A binder for this site must cover exposed hydrophobic side chains while accommodating the charged and polar groups around them, on a surface that is part helix and part loop. The target is the retinoic acid early-inducible protein 1 domain-containing protein of Neotoma lepida.

Target sequence: MRKPGSPAEDRLNTHSLSCNFIVKSRTKFGQPWFERQCSVDGVPFLHNDTKATALGNQGKEENAIKECVDLSQKLKDIGEELRNQLLNMEPVAVKTRGHHTLQVTTVSQYKQEQLLDTFWNFTIGEQYSCLYYPMNKTCKVIHDKDTGITEKWELNRELVKDLEKFSIGDSSSCLKEFLKHRKEMPSK

Starting minibinder, 88 residues: QSPAEFLEEPEAFLEWLGGVLESGAFSDDKIERLMEQWAEQLGPASRAFVERVIALFRYFRERGIPKEDFARTVEARYEEVERAARAQ

Here is the predicted structure of the unmutated complex.
Amino acid sequence: MRKPGSPAEDRLNTHSLSCNFIVKSRTKFGQPWFERQCSVDGVPFLHNDTKATALGNQGKEENAIKECVDLSQKLKDIGEELRNQLLNMEPVAVKTRGHHTLQVTTVSQYKQEQLLDTFWNFTIGEQYSCLYYPMNKTCKVIHDKDTGITEKWELNRELVKDLEKFSIGDSSSCLKEFLKHRKEMPSK
Amino acid sequence: QSPAEFLEEPEAFLEWLGGVLESGAFSDDKIERLMEQWAEQLGPASRAFVERVIALFRYFRERGIPKEDFARTVEARYEEVERAARAQ
Repeated sequence: MRKPGSPAEDRLNTHSLSCNFIVKSRTKFGQPWFERQCSVDGVPFLHNDTKATALGNQGKEENAIKECVDLSQKLKDIGEELRNQLLNMEPVAVKTRGHHTLQVTTVSQYKQEQLLDTFWNFTIGEQYSCLYYPMNKTCKVIHDKDTGITEKWELNRELVKDLEKFSIGDSSSCLKEFLKHRKEMPSK
Repeated sequence: QSPAEFLEEPEAFLEWLGGVLESGAFSDDKIERLMEQWAEQLGPASRAFVERVIALFRYFRERGIPKEDFARTVEARYEEVERAARAQ
């Protein structure tokens, strides 16, 4: 007799979209200032270039998912705004010989197309780290060596709006189409 | 001050300045203030370099000369400073 509501069955109905990216306030000639990677349930669909593909196990490139390609551009727009914030703060950080690199992780988790949880983790070396929750617009500071970053970013309404839209709207659109595309793959 | 150490601070500053100018998100007043903040934190030789760049920025700004021309002029002056540092 089957056990209803088992944890294993709940996890099969849960999906996640995650992105990791790096933003640099200084770059040597020929090096990019923005690098990114995204995946759904651990399956990569976006690398450091403008191509976004849902190939999975070596599928066809013509099956690229438009909503996920659009997500890539929106992630770059967010990266540009974050770079502007880093550029603004760079002179203050110089005396610590501080980091000019921001590392960002964002994850959105869904169950049956309903958003369960989403967050952004922002890290600048050993000087700053926080978990930002766009649904309640709060940053849980892990540590902050008096950088002033949280105060500045909370006042940036455009950044806050873009993070929220990405996590709630754009990620959902990409995930829905990604899962639809995955179901159409041959079963064996 | 070794030649490598002399060049690291001006190079970091110019890489940053290039990003600021490329971004287009910063007003002239803001750019000048940020450069002044850089100068305050650097050693004497690097500060002197940055202060010359600030003076040049003010000169171009007062005359309405485009930022693209400012950027090219700063690049040329950095090459001059680099040559002078190697000659020492």

All structures and binding effects described here are computed predictions, not measurements. Each mutant is made from the running best and compared with it.

What happens when A71L and E75R enter binder helix 4? The pair is predicted to be severely damaging. Neither original residue keeps in touch with the target, and the mutant cannot be placed on it reliably, so contacts do not explain the loss. The starting design remains the running best.

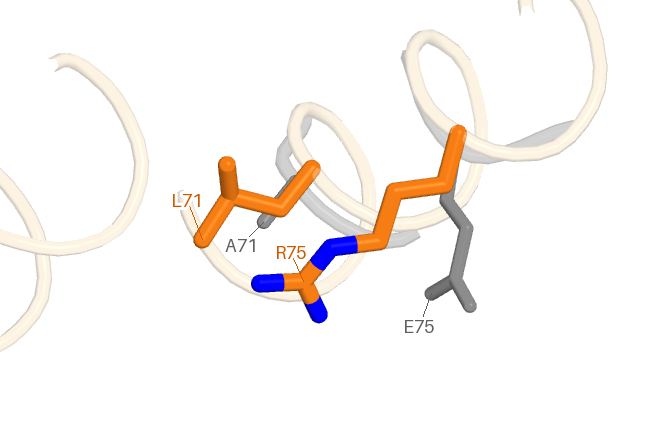
A71L and E75R are overlaid on the earlier pose, with old side chains gray, new ones orange and no target residue (otherwise blue) near enough to draw. These views use one predicted model apiece and draw its polar contacts as dashes; some don't hold up in repeat predictions, and the text doesn't count them.

What if E75R is paired with E68D, also in helix 4? This mutant is predicted to be beneficial and becomes the running best. Neither position holds a lasting target contact before or after, although binder Gln37 now reaches target Val92 and binder Trp38 leaves target Val94. Any effect is probably indirect, and neither substitution can take sole credit.

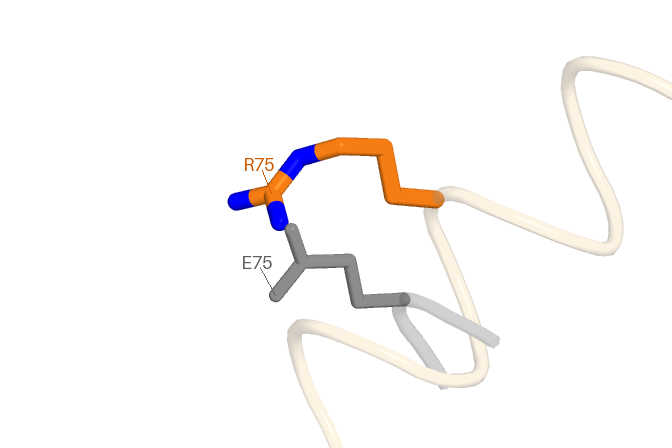
E75R is shown with no target residue close enough to draw.

How does W38F fare in helix 2? It is predicted to be strongly deleterious and is dropped. Binder Trp38 rests against target Glu90 and Pro91, whereas the mutant has no dependable bound model in which to examine the smaller ring.

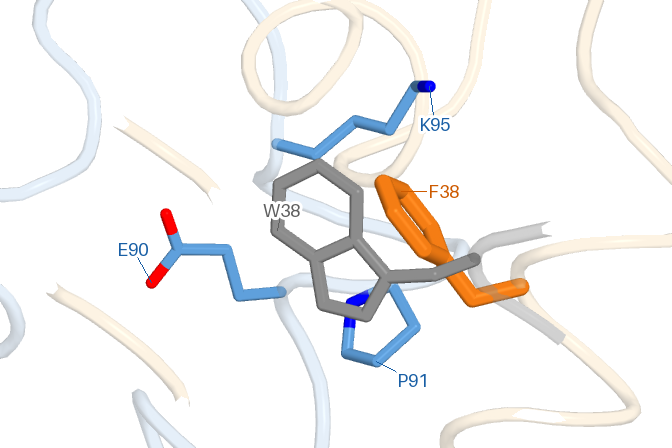
W38F is overlaid on the earlier pose beside target Glu90, Pro91 and Lys95.

And W38F together with R52A in helix 3? The combination is predicted to be advantageous, and both substitutions carry forward. Binder Phe38 keeps target Pro91 but lets go of Glu90, and binder Ser23 loses its hydrogen bond to target Asn84. Since W38F alone fared badly, R52A makes the difference in this background. The contacts do not say how, because position 52 engages the target as neither arginine nor alanine.

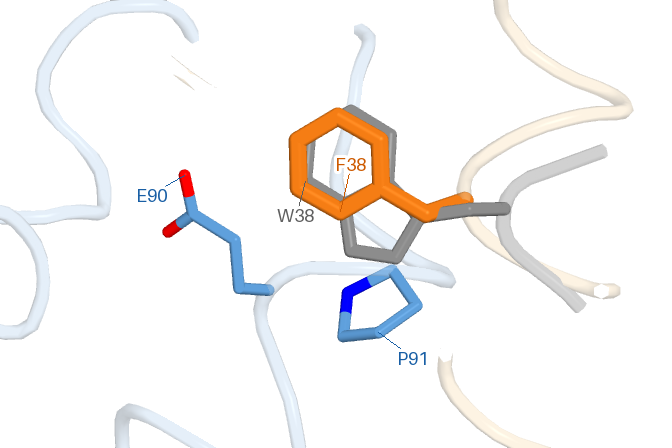
W38F appears with target Glu90 and Pro91.

What follows from F26I, in the loop after helix 1, and F38L? A heavily damaging effect is predicted, and neither is kept. Binder Phe26 lies across target Asn84, Leu87 and Asn88, and binder Phe38 covers target Pro91; the mutant's placement is uncertain. Branched aliphatic side chains may fit this surface less well than flat rings, though either substitution could be responsible.

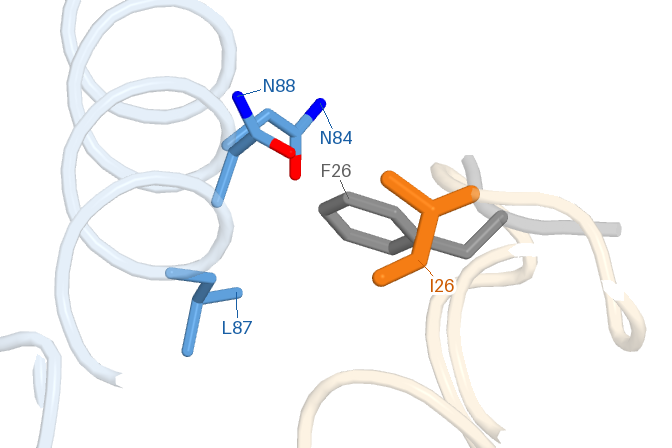
F26I is superimposed on the earlier pose with target Asn84, Leu87 and Asn88.

What do E15Q in helix 1 and Q37Y in helix 2 do? They are predicted to be highly deleterious and are discarded. Binder Glu15 sits against target Arg26, Thr27 and Lys28, while binder Gln37 only grazes target Pro91 and Val92. No reliable complex emerges afterward. Removing a negative charge beside a basic loop is a plausible cost, but so is the bulk of tyrosine.

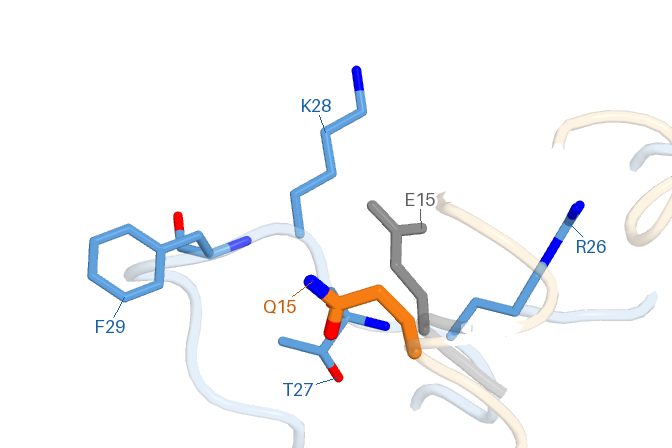
E15Q is overlaid on the earlier pose with target Arg26, Thr27, Lys28 and Phe29.

How about G19A in helix 1 with Q41L in helix 2? This mutant is predicted to be deleterious, though less severely, and the running best stands. Binder Gly19 skims target Arg83 and Leu87, and alanine settles against Leu87. Binder Leu41 adds target Pro91 to the Val94 contact that glutamine made. Target Arg26 gains a salt bridge with binder Glu15 but loses touch with binder Ala12. Extra hydrophobic contact thus need not improve a design, and the cause of the loss is unclear.

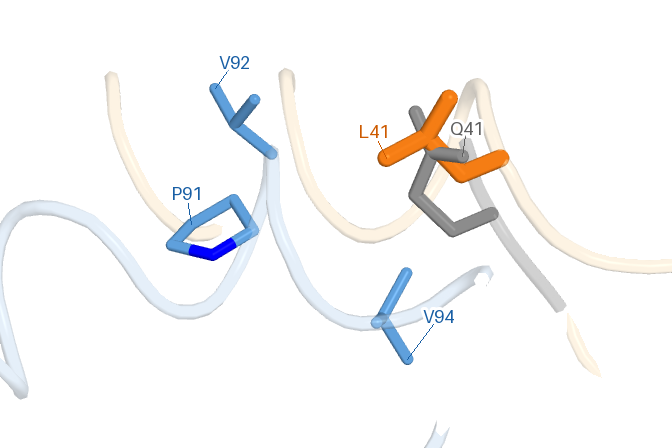
Q41L appears with target Pro91, Val92 and Val94.

What is the effect of E15R and E22Q, both in helix 1? It is predicted to be severely damaging, so both glutamates stay. Binder Glu15 adjoins the target's basic loop, and binder Glu22 forms a salt bridge with target Arg83. The mutant has no trustworthy bound position, perhaps because it reverses one complementary charge and erases another.

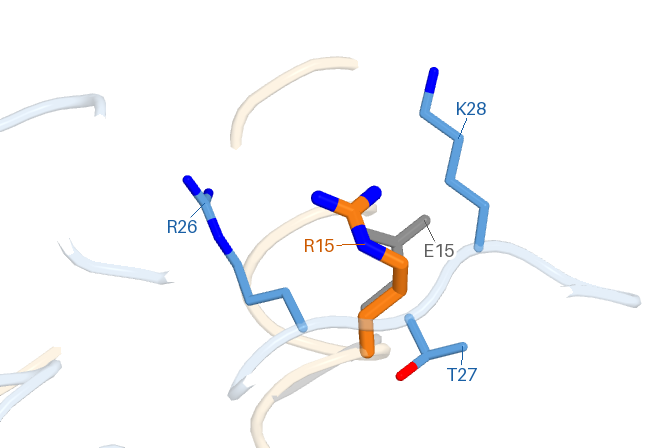
E15R is laid onto the earlier pose beside target Arg26, Thr27 and Lys28.

What if helix 1 takes E15V and V20F? These are predicted to be strongly deleterious and are left behind. Binder Val20 nestles against target Leu87, where phenylalanine may be too large, and valine at 15 offers the basic loop no charge. Both reasons are inferences, as the new contacts cannot be modelled with confidence.

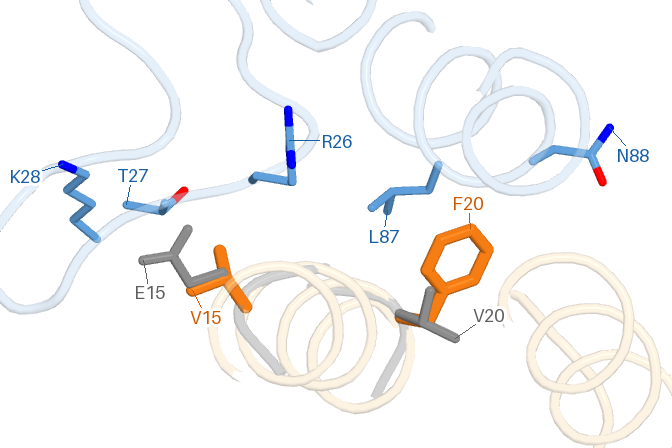
E15V and V20F are overlaid on the earlier pose with target Arg26, Thr27, Lys28, Leu87 and Asn88.

How does Q37F fare on its own? It is predicted to be very damaging and is not retained. Glutamine's light touch on target Pro91 and Val92 gives way to an ill-defined complex. An aromatic ring seems unsuitable here, so the earlier loss with Q37Y cannot simply be blamed on E15Q.

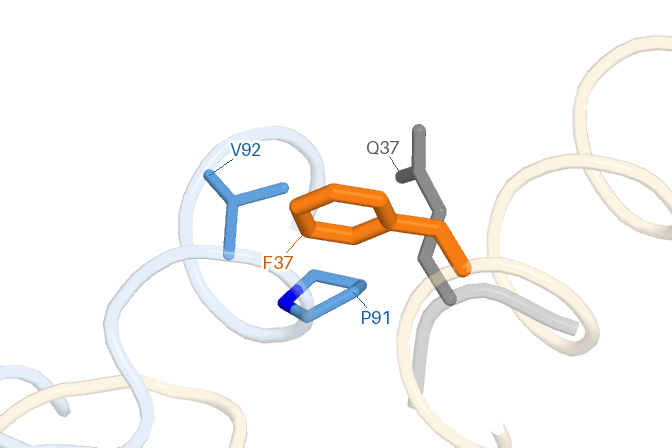
Q37F is superimposed on the earlier pose beside target Pro91 and Val92.

What comes of combining E15Y with F38L? The mutant is predicted to be highly deleterious, leaving the running best unchanged. It replaces both the acid beside target Arg26 to Lys28 and the ring on target Pro91, and no convincing bound arrangement results. Both mutants carrying Leu38 have fared badly, but neither isolates it.

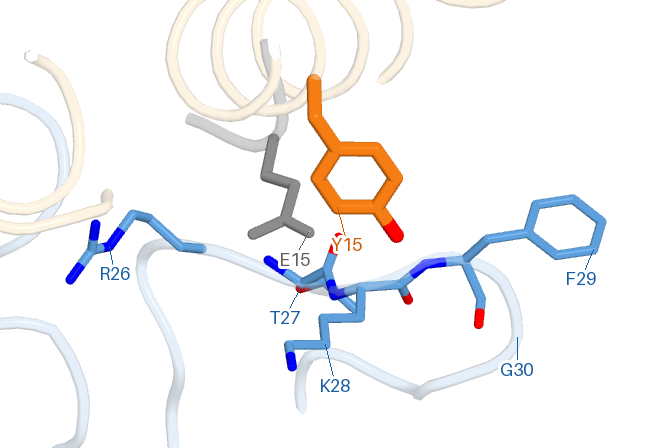
E15Y is laid onto the earlier pose with target Arg26, Thr27, Lys28, Phe29 and Gly30.

What about the polar pair E15S and F26N? It is predicted to be severely damaging and is dropped. Binder Ser15 trades packing along the loop for a hydrogen bond to the backbone of target Thr27. Binder Asn26 likewise trades the ring's broad coverage for a hydrogen bond to target Asn84. Binder Leu34 gains target Asn88, but binder Ala12 and Trp16 lose target Arg26 and Glu90, respectively. The hydrogen bonds apparently do not repay the lost packing and charge.

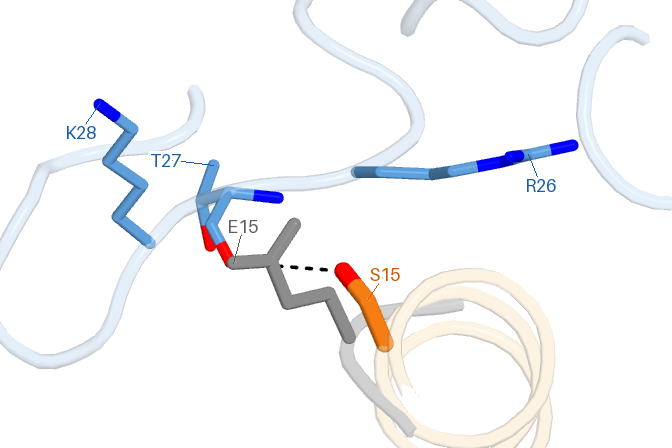
E15S appears with target Arg26, Thr27 and Lys28.

How do E15D and Q37K compare with the running best? They are predicted to be neutral and are not carried forward. Binder Asp15 preserves the contacts with target Arg26, Thr27 and Lys28, and both it and binder Glu11 form salt bridges to Lys28. Binder Lys37 brushes target Pro91 but no longer Val92, while binder Leu34 picks up target Asn88. The result is consistent with a preference for negative charge at position 15.

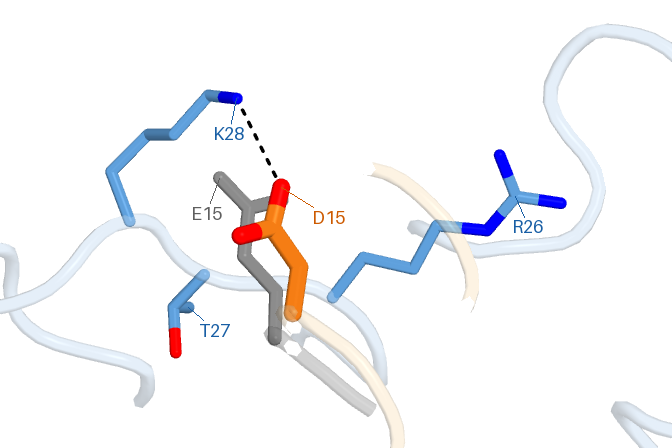
E15D is shown beside target Arg26, Thr27 and Lys28.

What happens with E15K and Q41M? The pair is predicted to be strongly deleterious, and neither is adopted. Lysine puts a positive charge where glutamate met the basic loop, and methionine replaces the glutamine lying on target Val94. Repulsion is a reasonable guess, although the mutant's contacts are unresolved and the other mutant altering Gln41 also lost ground.

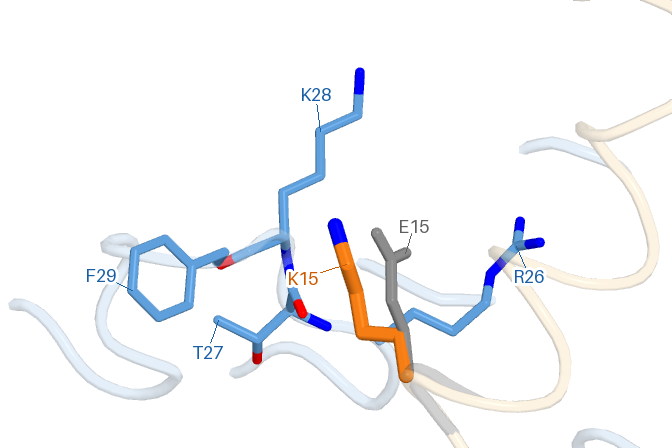
E15K is overlaid on the earlier pose with target Arg26, Thr27, Lys28 and Phe29.

What does A12W do in helix 1? It is predicted to be beneficial and joins the running best. Alanine touches only target Arg26, while tryptophan keeps that contact and extends to target Val94. The broad indole ring probably helps by spanning two target loops, and as the only substitution it earns the credit.

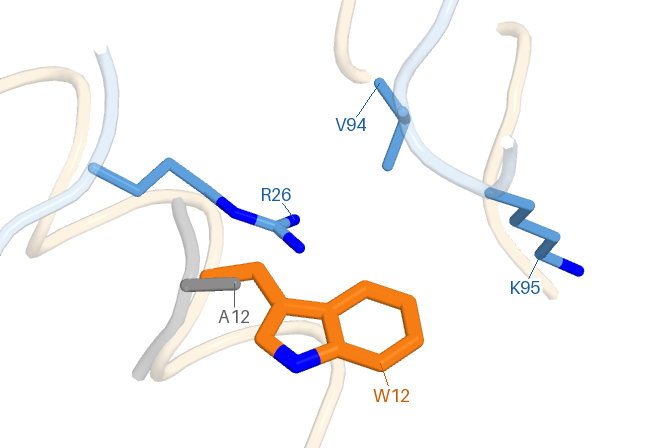
A12W appears with target Arg26, Val94 and Lys95.

The best design overall carries A12W, W38F, R52A, E68D and E75R. Together they are predicted to be highly advantageous relative to the start, and the interface is modelled with confidence.

Final sequence: QSPAEFLEEPEWFLEWLGGVLESGAFSDDKIERLMEQFAEQLGPASRAFVEAVIALFRYFRERGIPKDDFARTVRARYEEVERAARAQ

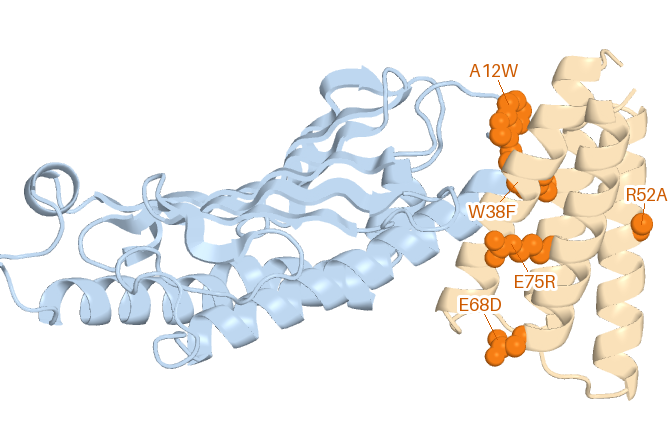
The final complex shows the target in pale blue and the binder in pale orange, with side chains that differ from the start as orange spheres.

The predictions favor a binder that lays aromatic and aliphatic side chains over target Leu87, Pro91 and Val94. Binder Trp12 links target Arg26 and Val94, Phe26 covers target Asn84, Leu87 and Asn88, and Phe38 meets target Glu90, Pro91 and Val94 in the final model, though it is favored only alongside R52A. Binder Trp16, Val20, Leu34 and Gln41 complete the packing, with Trp16 also hydrogen bonding to the backbone of target Leu87. Trp16 and Leu34 are never varied, so their roles rest on the structure alone.

Around this patch, the models favor acids facing the target's bases: binder Glu9 with Lys95, Glu11 and Glu15 with Lys28, and Glu22 with Arg83. Aspartate appears tolerated at 15. Binder Lys30 adds a hydrogen bond to target Asn88, and binder Arg75 rests on target Phe29 in the final model. The predictions argue against an aromatic ring at binder position 37. Less certainly, since these substitutions come only in pairs, they also argue against losing the acids at 15 and 22, losing the rings at 26 and 38, enlarging positions 19 and 20, or making position 41 hydrophobic.